Designing a nanobody against a DUF4279 protein

The target was a DUF4279 domain-containing protein from Mesorhizobium: MAEISQSSASLRLFGDDLDPAELTKLLAGQPTYAVRKGDLHTYPPSQPPRIALKGLWRLSSESGKGDQLDHQIASILKTLTSDLGIWADLVRRFKVDMFCGVWLDEENQGLGFTPGTLQMLGERGIKLDLDIYYGLEPDLLAAQPLAK

The starting nanobody, numbered sequentially along its chain, was: EVQLVESGGGLVQPGGSLRLSCAASGRTIRYYTLAWYRQAPGKGRELVAGITRNGNTEYADSVKGRFTISRDNAKNTLYLQMNSLRPEDTAVYYCAAVYGGGSDYVDDAAYEWSYWGQGTLVTVSS

All structures and binding effects here were computed, and only experiments could confirm them.

Trial 1 swapped the binder's Arg53 to Gln and Tyr99 to Arg. With these in place, predicted binding stayed level. Position 53, in CDR2, lost its salt bridge to target Asp131, while Arg99, in CDR3, stayed against target Tyr133 and added a backbone hydrogen bond as the pose shifted. Loss and gain may have cancelled. The starting design remained the reference, the best design so far and the basis for the next trial.

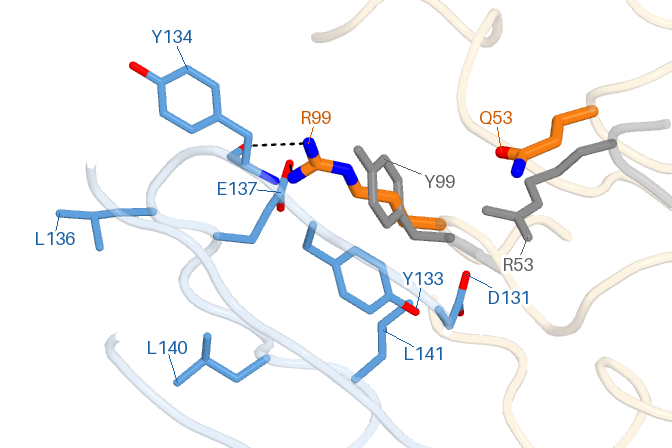
Tyr99 to Arg and Arg53 to Gln near target Asp131 and Tyr133, with old side chains gray, new ones orange and target residues blue. These views use one predicted model apiece and draw its polar contacts as dashes; the description keeps to bonds found in a majority of the models.

Trial 2, Asp107 to Lys and Trp113 to Thr in CDR3, appeared detrimental to predicted binding and was dropped. Asp107 had paired with target Arg12 and rested against target Phe14, whereas Lys107 found no lasting partner. Thr113 lost the tryptophan's contacts with target Gln47 and Arg50, and the binder moved. Lysine plausibly suited the arginine's neighborhood poorly, though either swap could have been responsible.

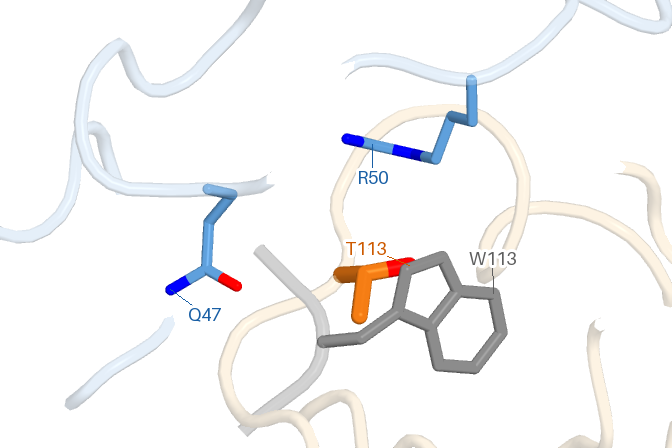
Trp113 to Thr beside target Gln47 and Arg50.

Trial 3 set Tyr111 to Gly against the reference: predicted binding was stronger, and this became the new reference. The CDR3 tyrosine had only grazed target Arg50, and glycine merely brushed target Pro44, Gln47 and Ala143. These contacts did not explain the gain, although glycine may have let the loop settle more comfortably.

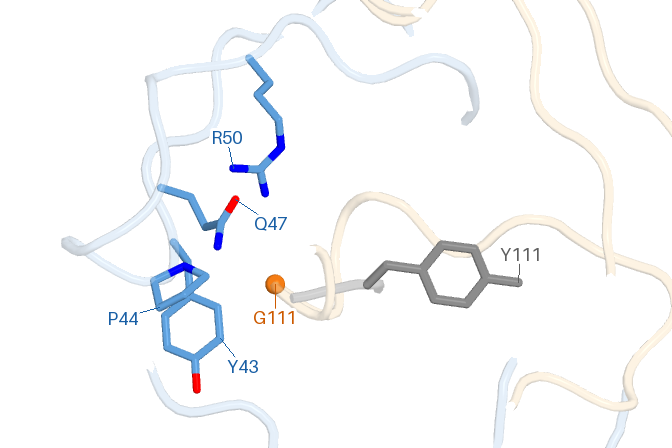
Tyr111 to Gly near target Pro44, Gln47 and Arg50.

Trial 4 swapped Gly101 to Phe and Asp107 to Glu. With both in place, predicted binding fell sharply, so the reference stood. Position 101 lost its backbone hydrogen bond to target Asp131. In a shifted pose, Glu107 left target Arg12 and Phe14 for Ala52, Leu53 and Lys54, while binder Asp108 took over Arg12. The bulky ring, the longer acid or both may have displaced CDR3.

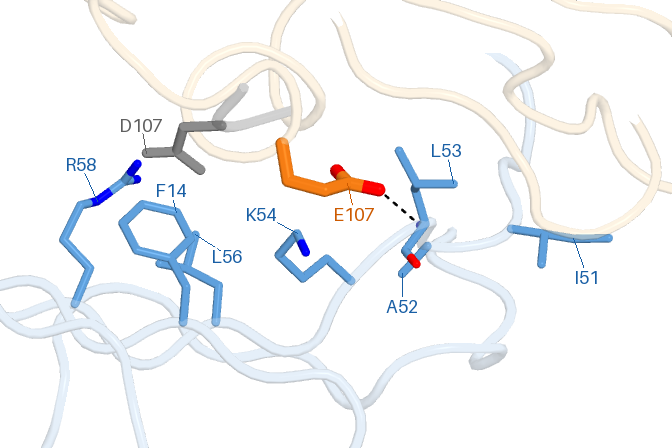
Asp107 to Glu among target Phe14, Ala52, Leu53 and Lys54.

Trial 5, Glu58 to Arg in CDR2, appeared harmful to modelled binding and was discarded. A salt bridge with target Lys54 became a meeting of positive charges, and binder Asp61 lost its bridge to target Lys37. Arginine still lay against target Leu53, suggesting that charge was the problem.

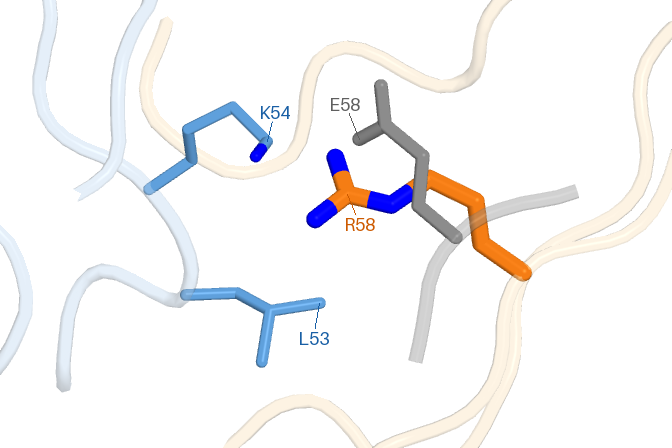
Glu58 to Arg beside target Leu53 and Lys54.

Trial 6 combined Arg53 to Tyr, Gly102 to Asn, Ala110 to Tyr and Trp113 to Tyr. Against the reference, it was predicted to be weaker and was set aside. The salt bridge from position 53 to target Asp131 vanished, although Asn102 gained a hydrogen bond to target Asp129. Tyr110 made only glancing contacts, and Tyr113 preserved the backbone bond to target Gln47. Since trial 1 had tolerated losing the same bridge, the cause remained unclear.

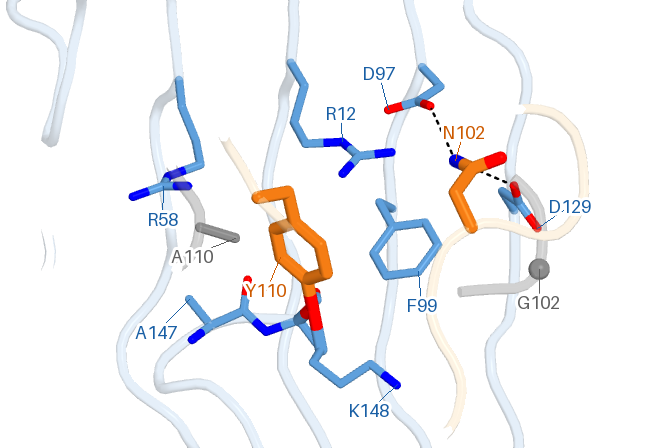
Ala110 to Tyr and Gly102 to Asn near target Arg12, Arg58, Phe99 and Asp129.

Trial 7 swapped Arg27 to Tyr in CDR1, plus Gly100 to Ser, Ser103 to Arg and Asp107 to Gly in CDR3. With these in place, computed binding fell, and none was kept. Arg103 formed salt bridges to target Asp129 and Asp131, but Gly107 let go of target Arg12 and Phe14. The pose shifted, and framework contacts with target Ile51 and Lys37 disappeared. The new bridges apparently could not cover those losses.

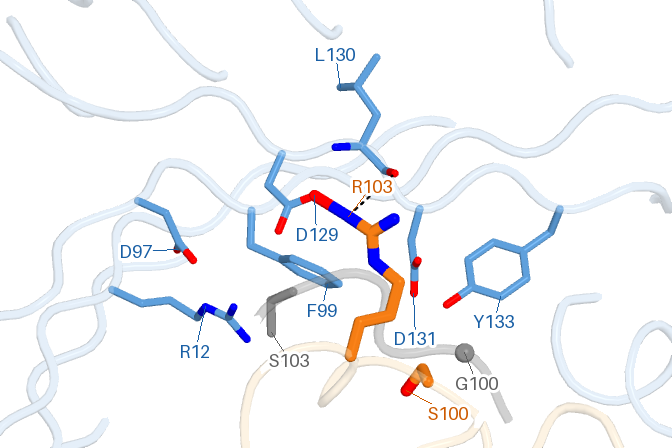
Ser103 to Arg and Gly100 to Ser near target Asp129, Asp131 and Tyr133.

Trial 8, Tyr99 to Arg alone, appeared inconsequential for predicted binding and left the reference unchanged. Both side chains leaned on target Tyr133, so arginine's long stem and flat tip probably stood in for the ring.

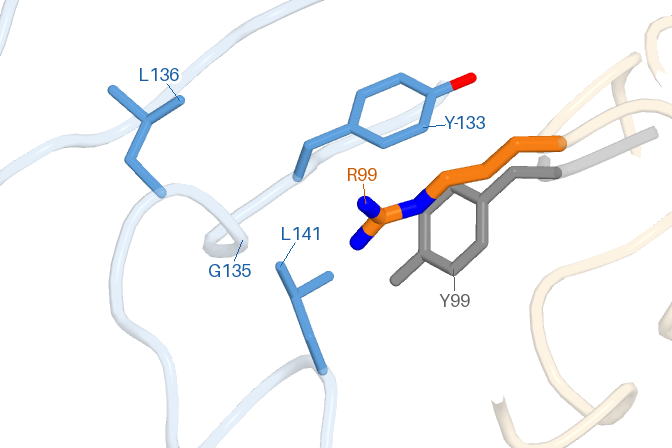
Tyr99 to Arg beside target Tyr133 and Leu141.

Trial 9 compared Gly101 to Asp and Asp108 to Tyr with the reference: predicted binding was weaker, and both were dropped. Asp101 kept the backbone bond to target Asp131 but placed a negative charge beside it. Tyr108 lost the backbone bond to target Arg50. Repulsion, the missing bond or both could have mattered.

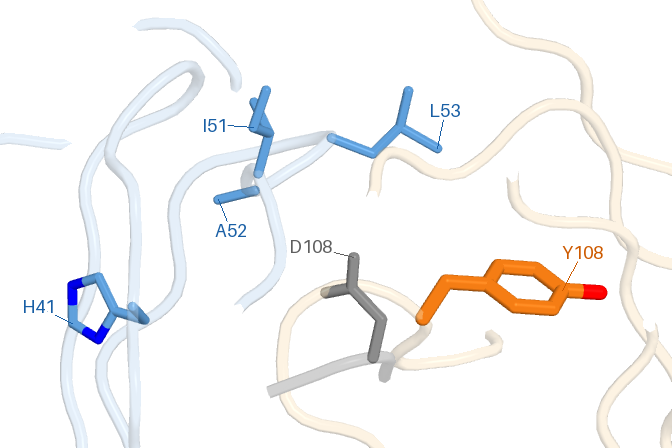
Asp108 to Tyr near target His41 and Leu53.

Trial 10 swapped Tyr99 to Thr, Ser103 to Thr, Tyr105 to Arg and Glu112 to Lys. With these in CDR3, modelled binding declined, and the reference held. Thr103 gained a hydrogen bond to target Asp129, but Thr99 no longer reached target Tyr133. Arg105 gave up target Phe14 and brought positive charge near target Lys54. Losing the aromatic contacts may have contributed, though no swap was isolated.

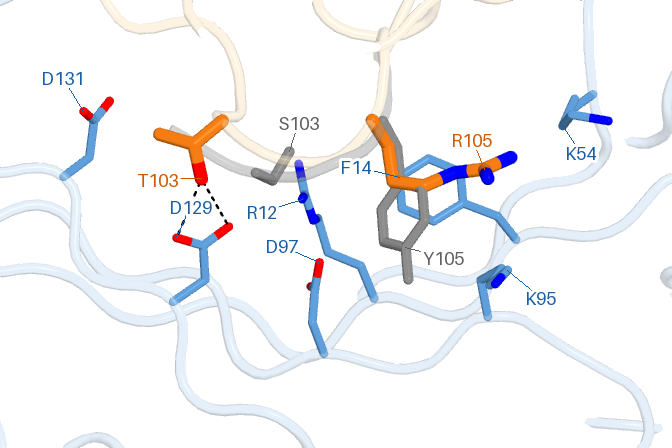
Tyr105 to Arg and Ser103 to Thr near target Phe14, Lys54, Lys95 and Asp129.

Trial 11, Ser103 to Asn and Glu112 to Leu, appeared neutral for predicted binding and was not carried forward. Both original residues had only skimmed the target. Asn103 now hydrogen-bonded to target Asp129 and Leu112 settled against target Pro44, showing that added contacts need not improve a prediction.

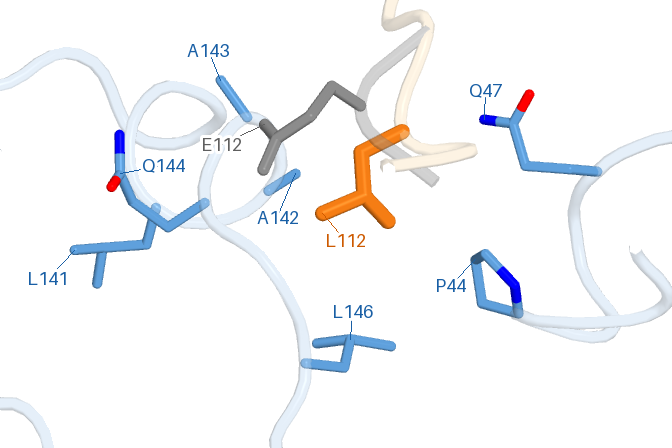
Glu112 to Leu near target Pro44 and Ala143.

Trial 12 paired Val106 to Ile with Glu112 to Leu. Relative to the reference, it was predicted to bind more strongly, and both swaps were kept. Where glutamate had grazed target Ala143, leucine nestled against target Pro44 and Ala142, a sensible nonpolar match. Ile106 had no steady partner, but binder Asp108 gained a salt bridge to target Arg50. Given trial 11, either isoleucine helped indirectly or Asn103 had masked a benefit of leucine.

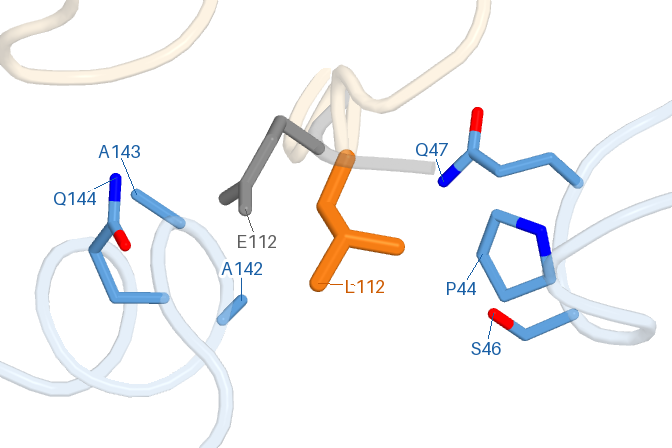
Glu112 to Leu near target Pro44 and Ala142.

Trial 13 swapped Ala110 to Asp. With it in place, predicted binding fell, so alanine stayed. Aspartate turned a faint contact with target Arg58 into a salt bridge, but binder Asp108 lost its bridge to target Arg50. Another charge in this acidic stretch of CDR3 may have disturbed its neighbors or been costly to strip of water.

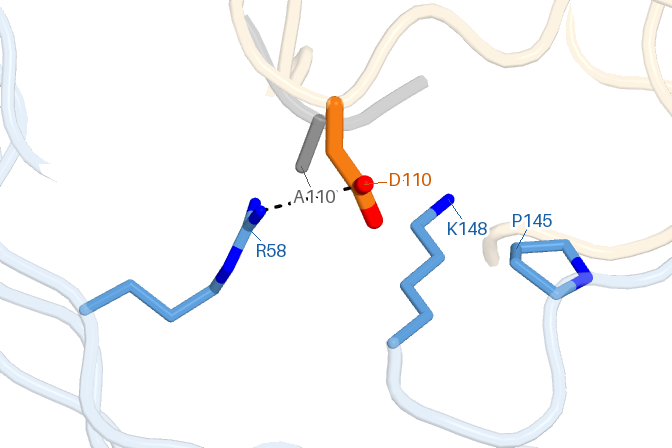
Ala110 to Asp beside target Arg58 and Pro145.

Trial 14, Gly55 to Asp, Tyr99 to Arg, Gly102 to Ser and Ala109 to Gly, appeared beneficial to predicted binding and became the reference. Position 99 traded target Tyr133 for a salt bridge to Glu137, contact with Leu141 and hydrogen bonds to the target backbone at Tyr134 and Ala142. Ser102 gained a hydrogen bond to target Asp129, and Gly109 exchanged contact with target Tyr33 for a backbone bond to Arg50. Asp55, in CDR2, made no lasting contact. Arg99 alone had been neutral, so its new role probably depended on the surrounding swaps.

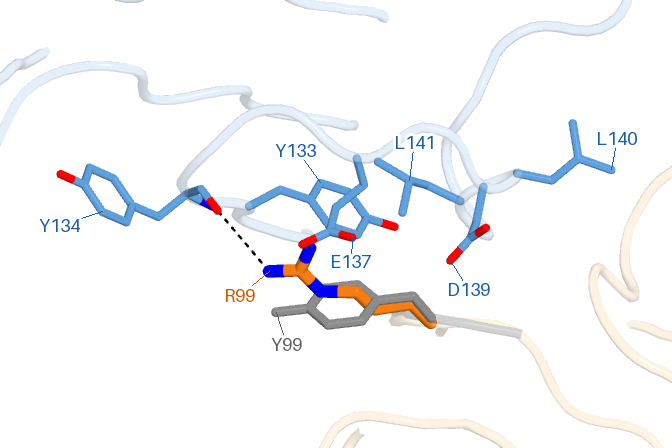
Tyr99 to Arg among target Tyr133, Tyr134, Glu137 and Leu141.

Trial 15 combined Tyr105 to Phe, Asp107 to Glu, Gly109 to Asp and Ala110 to Pro. Against the reference, computed binding was far weaker, and all were discarded. Phe105 and Pro110 retained their predecessors' partners. Glu107 kept target Arg12 but ceded target Arg58 to binder Asp109 and approached the target's acidic Asp97 and Asp129. The pose shifted, and binder Arg99 lost target Leu141 and Ala142. Crowded acids may have rearranged the loop.

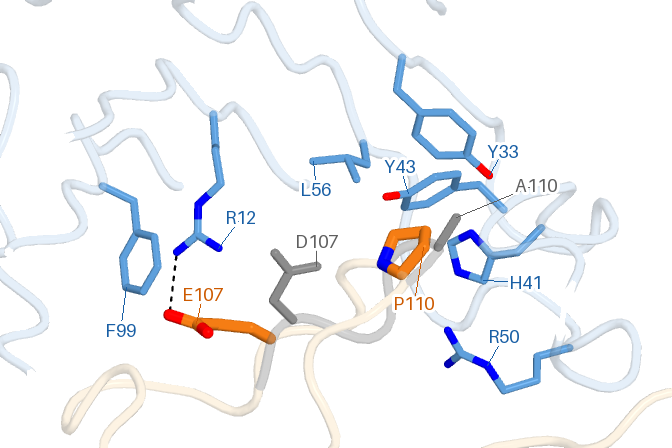
Ala110 to Pro and Asp107 to Glu near target Arg12, Tyr33, His41 and Tyr43.

Trial 16 swapped Glu58 to Lys. With it in place, predicted binding dropped steeply, and glutamate stayed. As with arginine, the bridge to target Lys54 gave way to like charges, and binder Asp61 lost target Lys37, again pointing to repulsion.

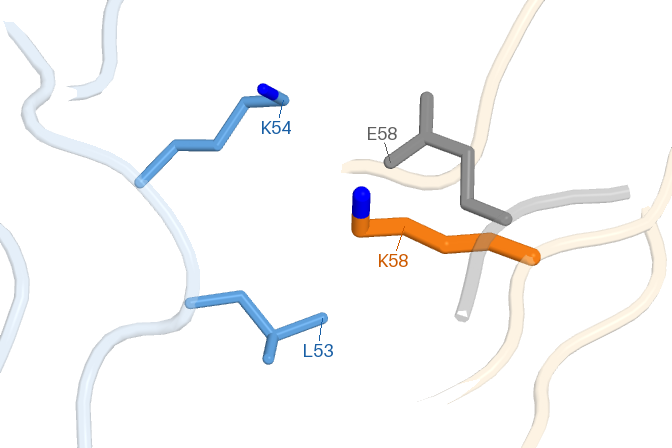
Glu58 to Lys beside target Leu53 and Lys54.

The best design, from trial 14, was predicted to bind far better than the start, with a confidently modelled interface. It carried Gly55 to Asp, Tyr99 to Arg, Gly102 to Ser, Val106 to Ile, Ala109 to Gly, Tyr111 to Gly and Glu112 to Leu: EVQLVESGGGLVQPGGSLRLSCAASGRTIRYYTLAWYRQAPGKGRELVAGITRNDNTEYADSVKGRFTISRDNAKNTLYLQMNSLRPEDTAVYYCAAVRGGSSDYIDDGAGLWSYWGQGTLVTVSS

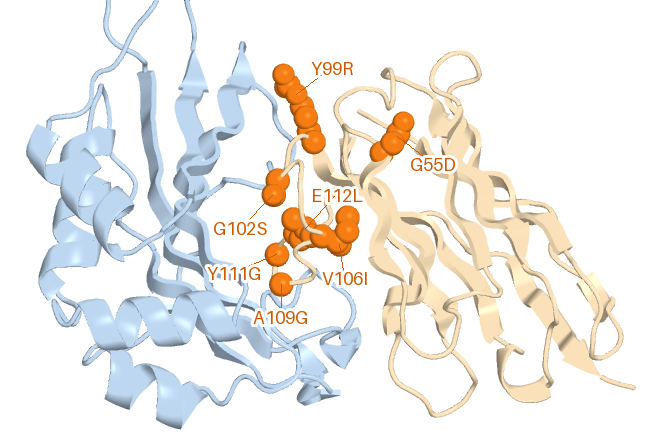
The final complex, with the target pale blue, the binder pale orange and side chains that differ from the start as orange spheres.

Overall, the predictions favored well-placed acids facing the target's basic residues: binder Asp107 at Arg12 and Arg58, and binder Glu58 at Lys54. Binder Asp61 and Asp104 also bridged to target lysines, and framework Tyr37, Arg45 and Trp116 lay along target Pro48 to Ile51, though none of these was varied. The target's acids were met by binder Arg53, Arg99, Ser102 and the Gly101 backbone. Elsewhere in CDR3, the predictions favored glycine at 111, alanine over aspartate at 110 and, in combination with other swaps, glycine at 109 and nonpolar side chains at 106 and 112.

They disfavored positive charge at binder position 58, and every combination that replaced Asp107 or Gly101, even when Asp107 became the similar glutamate. New salt bridges that came at the expense of established contacts generally fared poorly.